Nanobody design against a gammaproteobacterial glyoxalase family protein

A serine on one helix marks this site: the starting nanobody gathers several side chains around it and makes a hydrogen bond to its backbone. The target is a glyoxalase/bleomycin resistance/dioxygenase family protein from Gammaproteobacteria. Structures and outcomes here are all computed, so a prediction, not an assay, decides each step.

Target sequence: MKPTAILIHVPNVAEGVVWYQQAFPQARAEYLPEFDFTLLHVGDFTIEVVQADEKVSEGKKGTVLYWQVKSLDAALEYLTSIGAKLYRGPMLIDGNNRMCQLEDPFGNLIGLKGQ

Starting nanobody: QVQLVESGGGLVQAGGSLRLSCTASGRTSSIRAMAWFRQAPGKEREFLATVLLLFDKTYYMDSVKGRFTISRDKGKNTVYLQMDSLKPEDTAVYYCTAAVPFLDGELYWGQGTQVTVSS

Structure prediction before any mutation:
Amino acid sequence: MKPTAILIHVPNVAEGVVWYQQAFPQARAEYLPEFDFTLLHVGDFTIEVVQADEKVSEGKKGTVLYWQVKSLDAALEYLTSIGAKLYRGPMLIDGNNRMCQLEDPFGNLIGLKGQ
Amino acid sequence: QVQLVESGGGLVQAGGSLRLSCTASGRTSSIRAMAWFRQAPGKEREFLATVLLLFDKTYYMDSVKGRFTISRDKGKNTVYLQMDSLKPEDTAVYYCTAAVPFLDGELYWGQGTQVTVSS
């Protein structure tokens, strides 16, 4: 098996898609008109912003996906400048490599790993 | 390329108010958010407030919420930071930023404006 997608549950999909396009500007957006849905492609992996409901919704508990960045400080300043909030870290992991977690504007966590 | 020019810094007494402004020029159609940061002597640079331009959503650092208000002129590429009930601990260089979500997500910085709050 191989990783293929993350589903990110948000209260408003239109706002969530716009925000995630700004947060991951390297992503290639593909609109699927049959489903009125936008895929955000990061190579062979997709970010899929979907409607939260009572069973699955935004949250800060459980699994956090980590993204590799070149400069942790630059990524933190950029993401904070568009409405993310530092939640945990930064902390040193190995050598000059660090990690942190940011809260998106909807209440989900984004992990960052880099120097 | 985006250039940012801040103004409105200065000396103010504790309890006073000050209004900063920042105007963007250059390739401004690509800007998606404008924000304010500050850096006090010997401290790390810290986020204060941002406005996302598409939906006009604002976010604040908890410690300034209620005292600081970010706003913008929708007809211009100008943002303001209204700072009320100023304290000596608000003394810092205040920076304006513009977020451009091109390929790598770029953050453009102004030169900074000094705010000094005296007791």

Numbering is sequential along each chain, with no antibody scheme. The serine is target S81, and its helix also presents E77, Y78, T80 and I82. A second target helix offers E15, V18, W19 and Q22, followed by a loop with P25 and Q26. Every swap is in the binder, and each step is compared with the parent sequence, the best design up to that point.

1. V100I and L103W enlarge two CDR3 residues, where V100 grazes target Y78 and L103 grazes target P25 and Q26. Predicted binding is lower, and the parent sequence stays. Both new side chains remain at the fringe, while binder L107 loses its packing on target Y78. The added bulk may disturb the loop without burying anything in return.

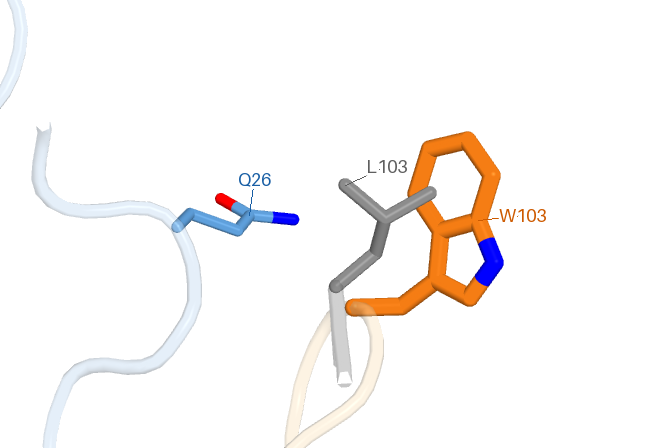
L103W near target Q26, with the old side chain gray, the new one orange and the target in blue. In every panel, a dashed line is a polar contact in that particular model; only those that persist from model to model count as bonds in the text.

2. L52Y replaces a CDR2 leucine resting on target I82, and L107I a CDR3 leucine lying against target E77, Y78 and S81. The pair is expected to weaken the complex greatly and is dropped. The variant has no reliable placement on the target. Either a bulky ring or a branch nearer the backbone could spoil a close fit.

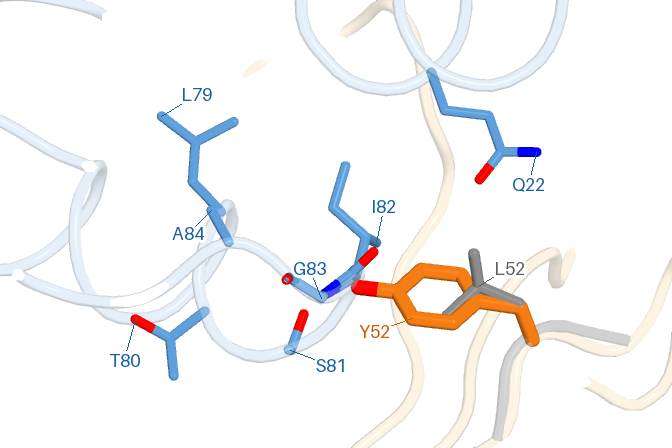
L52Y laid onto the parent's pose, with target Q22 and L79 through A84.

3. A33P changes a CDR1 alanine that touches target I82, and G105S a CDR3 glycine that skims target P25 and Y78. Should these swaps be adopted, the target is predicted to be held more weakly, so the parent stands. The binder docks differently, with P33 on target D73 and A74 and S105 just reaching target K70, S71 and A74. Both swaps restrict the backbone, which may reshape the loops.

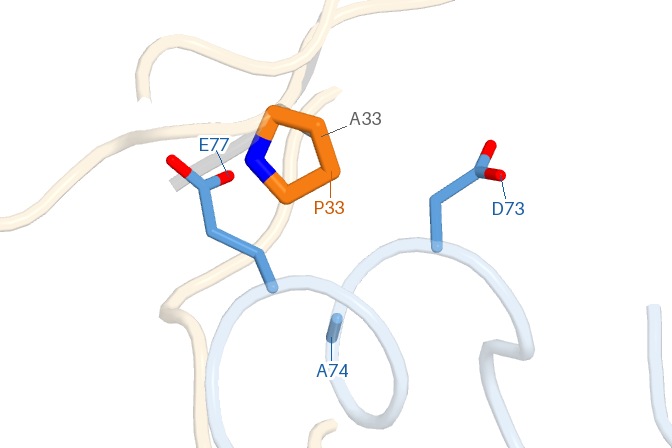
A33P with target D73, A74 and E77, the old binder laid onto the new pose.

4. K57I removes a CDR2 salt bridge to target E15, while F102W enlarges a CDR3 ring that brushes target P25. The prediction classes this mutant as affinity-enhancing, and it becomes the parent sequence. I57 packs against target E15 and V18, whereas W102 finds no lasting contact. Binder T50 gains target I82, L52 gains W19 and F37 gains T80; binder A33 leaves target I82, F37 leaves E77 and L54 leaves V18. Nonpolar packing plausibly outweighs an exposed salt bridge, although neither swap is tried alone.

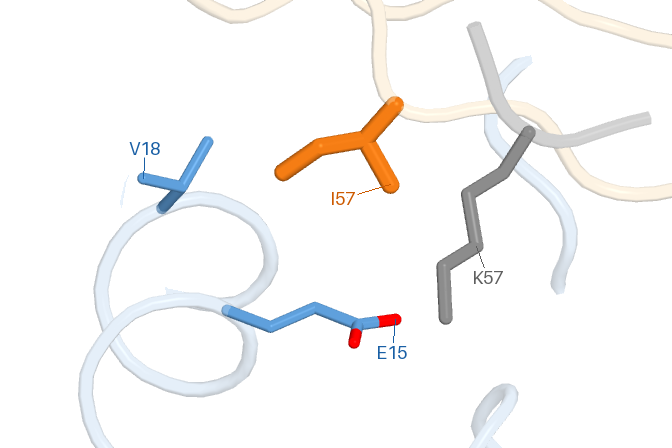
K57I beside target E15 and V18.

5. P101R and D104S alter CDR3, where P101 sits on target P25 and D104 lightly touches target P25, K70 and Y78. Computed affinity turns out much lower, and neither is kept. No dependable pose emerges. The proline may brace the loop, and losing an acid while adding arginine could be unfavorable near target K70.

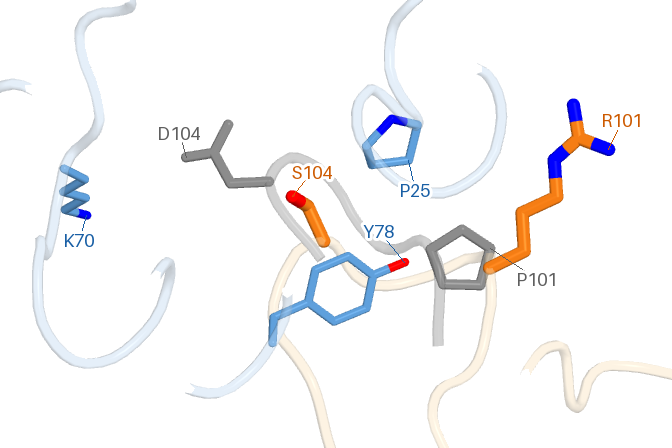
P101R and D104S with target P25, K70 and Y78.

6. R32Q shortens a CDR1 side chain lying against target Q22, and L103F puts a ring in place of the leucine grazing target P25 and Q26. In predicted binding, the variant is far inferior to the parent sequence and is set aside. Q32 and F103 keep those contacts, but binder L52 loses target W19 and binder Y59 loses its packing on target E15. CDR2 seems to loosen, for reasons the local contacts do not reveal.

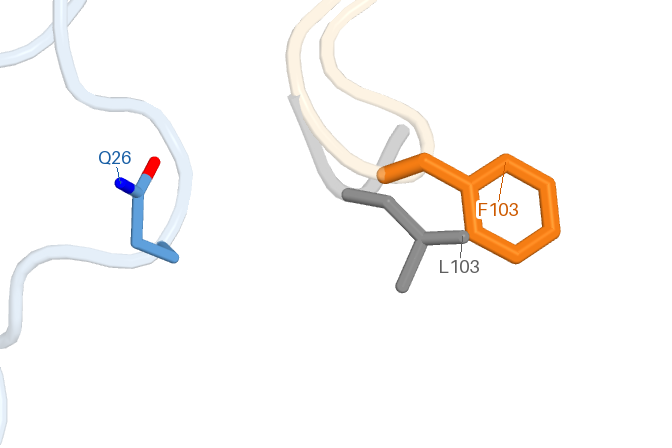
L103F next to target Q26.

7. P101S replaces the proline on target P25, and L103I rebranches the leucine at the edge of target P25 and Q26. Modelled binding is much lower, leaving the parent in place. The binder cannot be positioned with confidence. As in step 5, losing the proline may leave CDR3 too flexible, though it again changes alongside another residue.

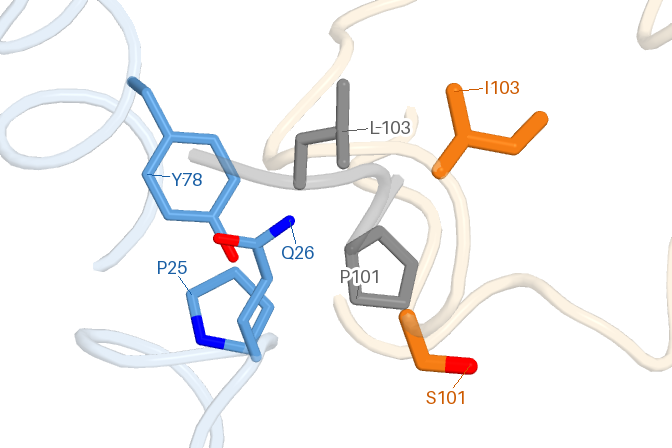
P101S and L103I with target P25, Q26 and Y78.

8. R32S trims the arginine against target Q22, and E106V replaces a CDR3 acid that only skims target Y78. These swaps are expected to weaken the complex and are not carried forward. S32 makes a hydrogen bond to target Q22, and V106 stays marginal to Y78. The contacts leave the decline unexplained, but a new hydrogen bond evidently does not guarantee a better prediction.

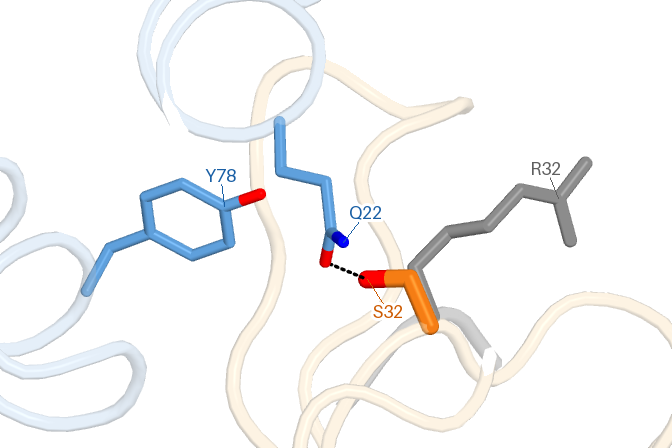
R32S with target Q22 and Y78.

9. T50L replaces the CDR2 threonine that hydrogen-bonds to the backbone of target S81 and packs against I82. E106A shortens the acid near target Y78. With both adopted, the target is predicted to be held far more weakly, so the parent stays. No trustworthy pose results. Leucine has no hydroxyl for that bond and needs more room, making it the likelier cause.

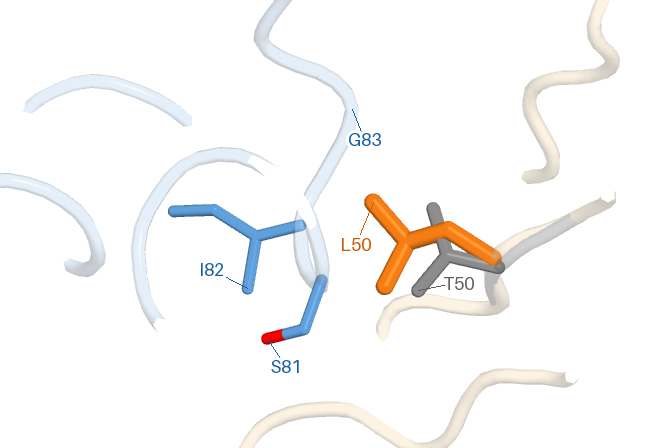
T50L laid onto the parent's pose, with target S81, I82 and G83.

10. L52D puts an acid where leucine nestles among target W19, Q22 and I82, and G105A adds a methyl to the glycine near target P25 and Y78. The mutant is classed as strongly affinity-reducing in the prediction and is discarded. Its placement is uncertain. Burying a carboxylate against tryptophan and isoleucine would cost hydration with little compensation.

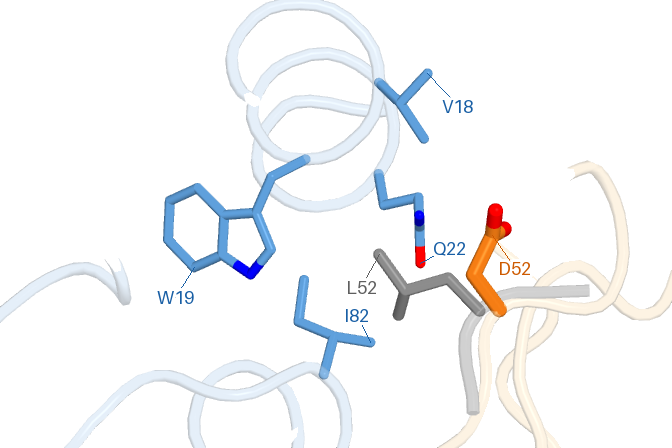
L52D among target V18, W19, Q22 and I82.

11. V100W enlarges the valine grazing target Y78, and L103S shrinks the leucine grazing target P25 and Q26. Predicted affinity turns out far lower, and the parent is retained. There is no reliable pose to read. These residues may matter more to the shape of CDR3 than their light contacts suggest.

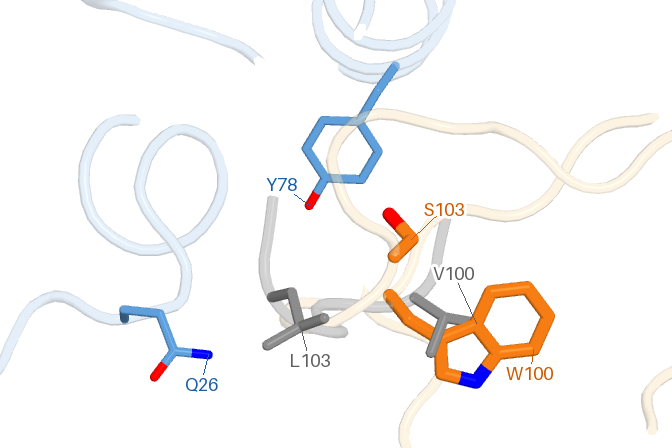
L103S and V100W laid onto the parent's pose, with target Q26 and Y78.

12. L52R brings a positive charge to the leucine's place among target W19, Q22 and I82, while A99L enlarges a CDR3 alanine pressed against target Y78. The modelled binding is much inferior to that of the parent sequence, which stays. The variant finds no convincing pose. Arginine probably suits this nonpolar patch poorly, and leucine may crowd the tyrosine.

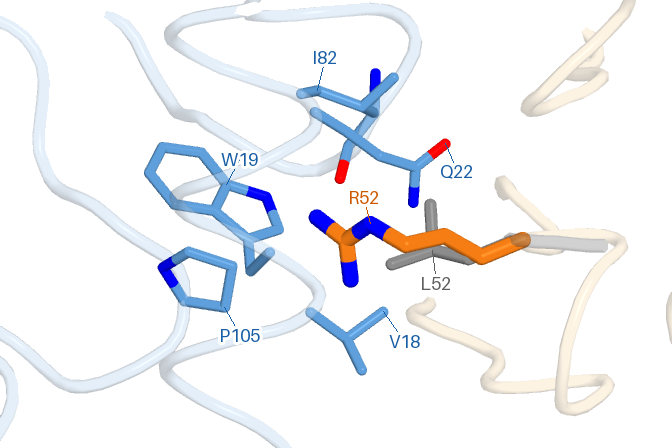
L52R laid onto the parent's pose, with target V18, W19, Q22, I82 and P105.

13. R32H changes the arginine on target Q22, and L52K the leucine touching target W19, Q22 and I82. Computed binding is far lower, and both swaps are dropped. The docking is again unresolved. Lysine's hydrocarbon stem presumably cannot make up for its charged tip here, though the histidine may also contribute.

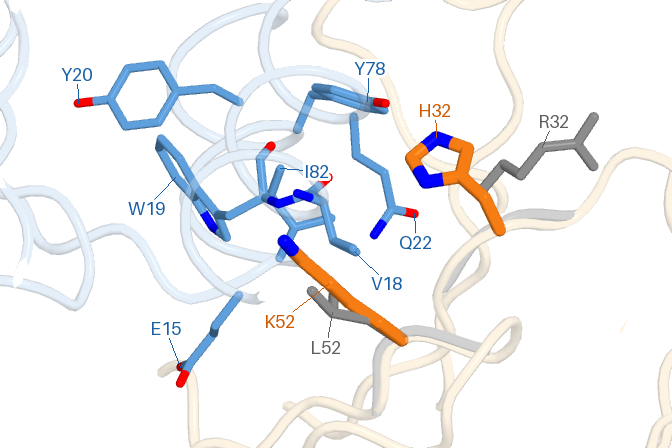
L52K and R32H laid onto the parent's pose, with target E15, V18, W19, Y20, Q22, Y78 and I82.

14. F55G removes a CDR2 ring resting on target V18, and G105Y adds a ring to the glycine skimming target P25 and Y78. The pair is expected to strengthen the complex and enters the parent sequence. Y105 packs against target P25, A75 and Y78 and hydrogen-bonds to the backbone of target A23. G55 makes no stable contact, but binder L54 returns to target V18. The tyrosine probably fills vacant space between the helices while L54 covers for the lost ring, though the swaps' shares cannot be separated.

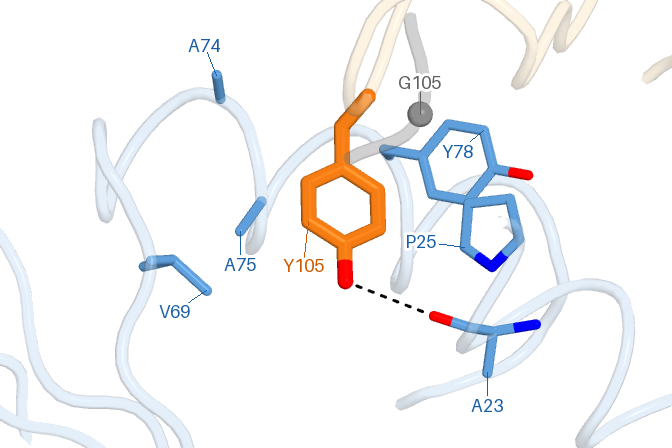
G105Y among target A23, P25, V69, A74, A75 and Y78.

15. L52F replaces the leucine on target W19 and I82. Y105W replaces the tyrosine bonded to target A23 and packed on P25, A75 and Y78. If both are adopted, the predicted hold is far weaker, so the parent remains. No credible pose is found. Both swaps stay hydrophobic but may overfill their spaces, and tryptophan also lacks the hydroxyl.

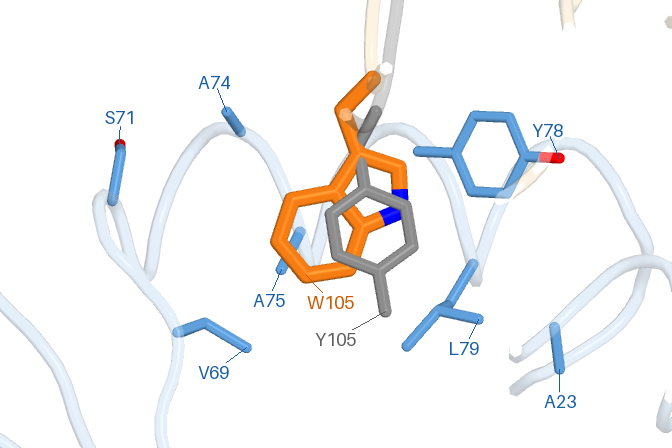
Y105W laid onto the parent's pose, with target A23, V69, S71, A74, A75, Y78 and L79.

16. R32G removes an arginine that now only brushes target Q22, and W102N replaces a tryptophan with no persistent target contact. The mutant is predicted to be affinity-enhancing, and both swaps are kept. G32 just reaches target Q22, N102 grazes target P25, and binder P101 shifts from target P25 to Q22. The hydrogen bonds from binder Y105 to target A23 and from binder W109 to target E77 disappear. Shedding idle bulk may let the loops settle, but the contacts give no clear explanation.

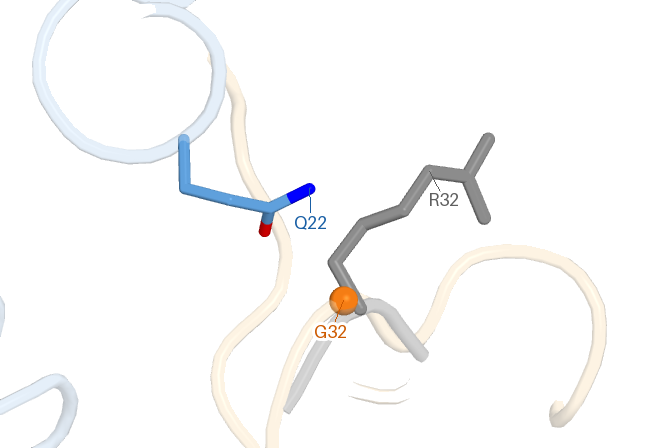
R32G beside target Q22.

The design from step 16 is the best overall, with a confidently modelled interface and far better predicted binding than the start. It carries R32G, F55G, K57I, F102N and G105Y.

Final nanobody: QVQLVESGGGLVQAGGSLRLSCTASGRTSSIGAMAWFRQAPGKEREFLATVLLLGDITYYMDSVKGRFTISRDKGKNTVYLQMDSLKPEDTAVYYCTAAVPNLDYELYWGQGTQVTVSS

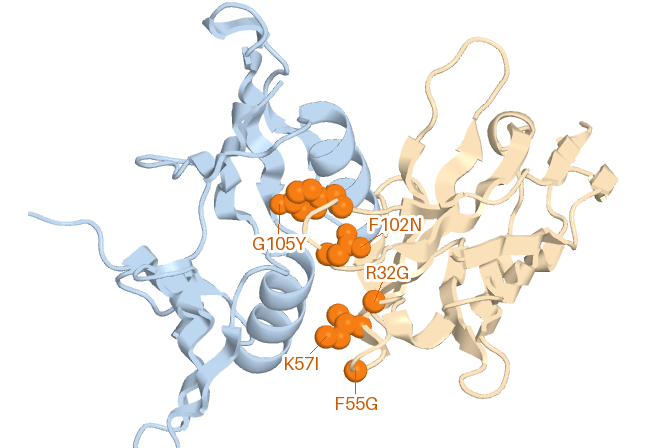
The final complex, with the target pale blue, the binder pale orange and the side chains that differ from the start as orange spheres.

The predictions favor a binder that covers both target helices with closely fitted, largely nonpolar side chains. Around target S81, that means framework A35, F37 and F47 plus the small hydroxyl-bearing T50, bonded to the serine's backbone. Binder L107 and W109 cover target E77. Position 52 appears to need a leucine-sized nonpolar group between target W19 and I82, since every charged or aromatic replacement tried belongs to a much poorer variant. Binder L54 and I57 shield target V18, and Y59 packs on W19 and hydrogen-bonds to E15.

In CDR3, the predictions favor a small A99 against target Y78, tyrosine at 105 among target P25, A75 and Y78, and keeping P101 and L103. Binder D104 ends in a salt bridge with target K70. Positions 32, 55 and 102 can do without large side chains. The changes to avoid are charge or extra bulk at 52, loss of the hydroxyl at 50 or the proline at 101, and larger groups at 100 or 103. Because swaps always come in pairs, each of these preferences remains an inference.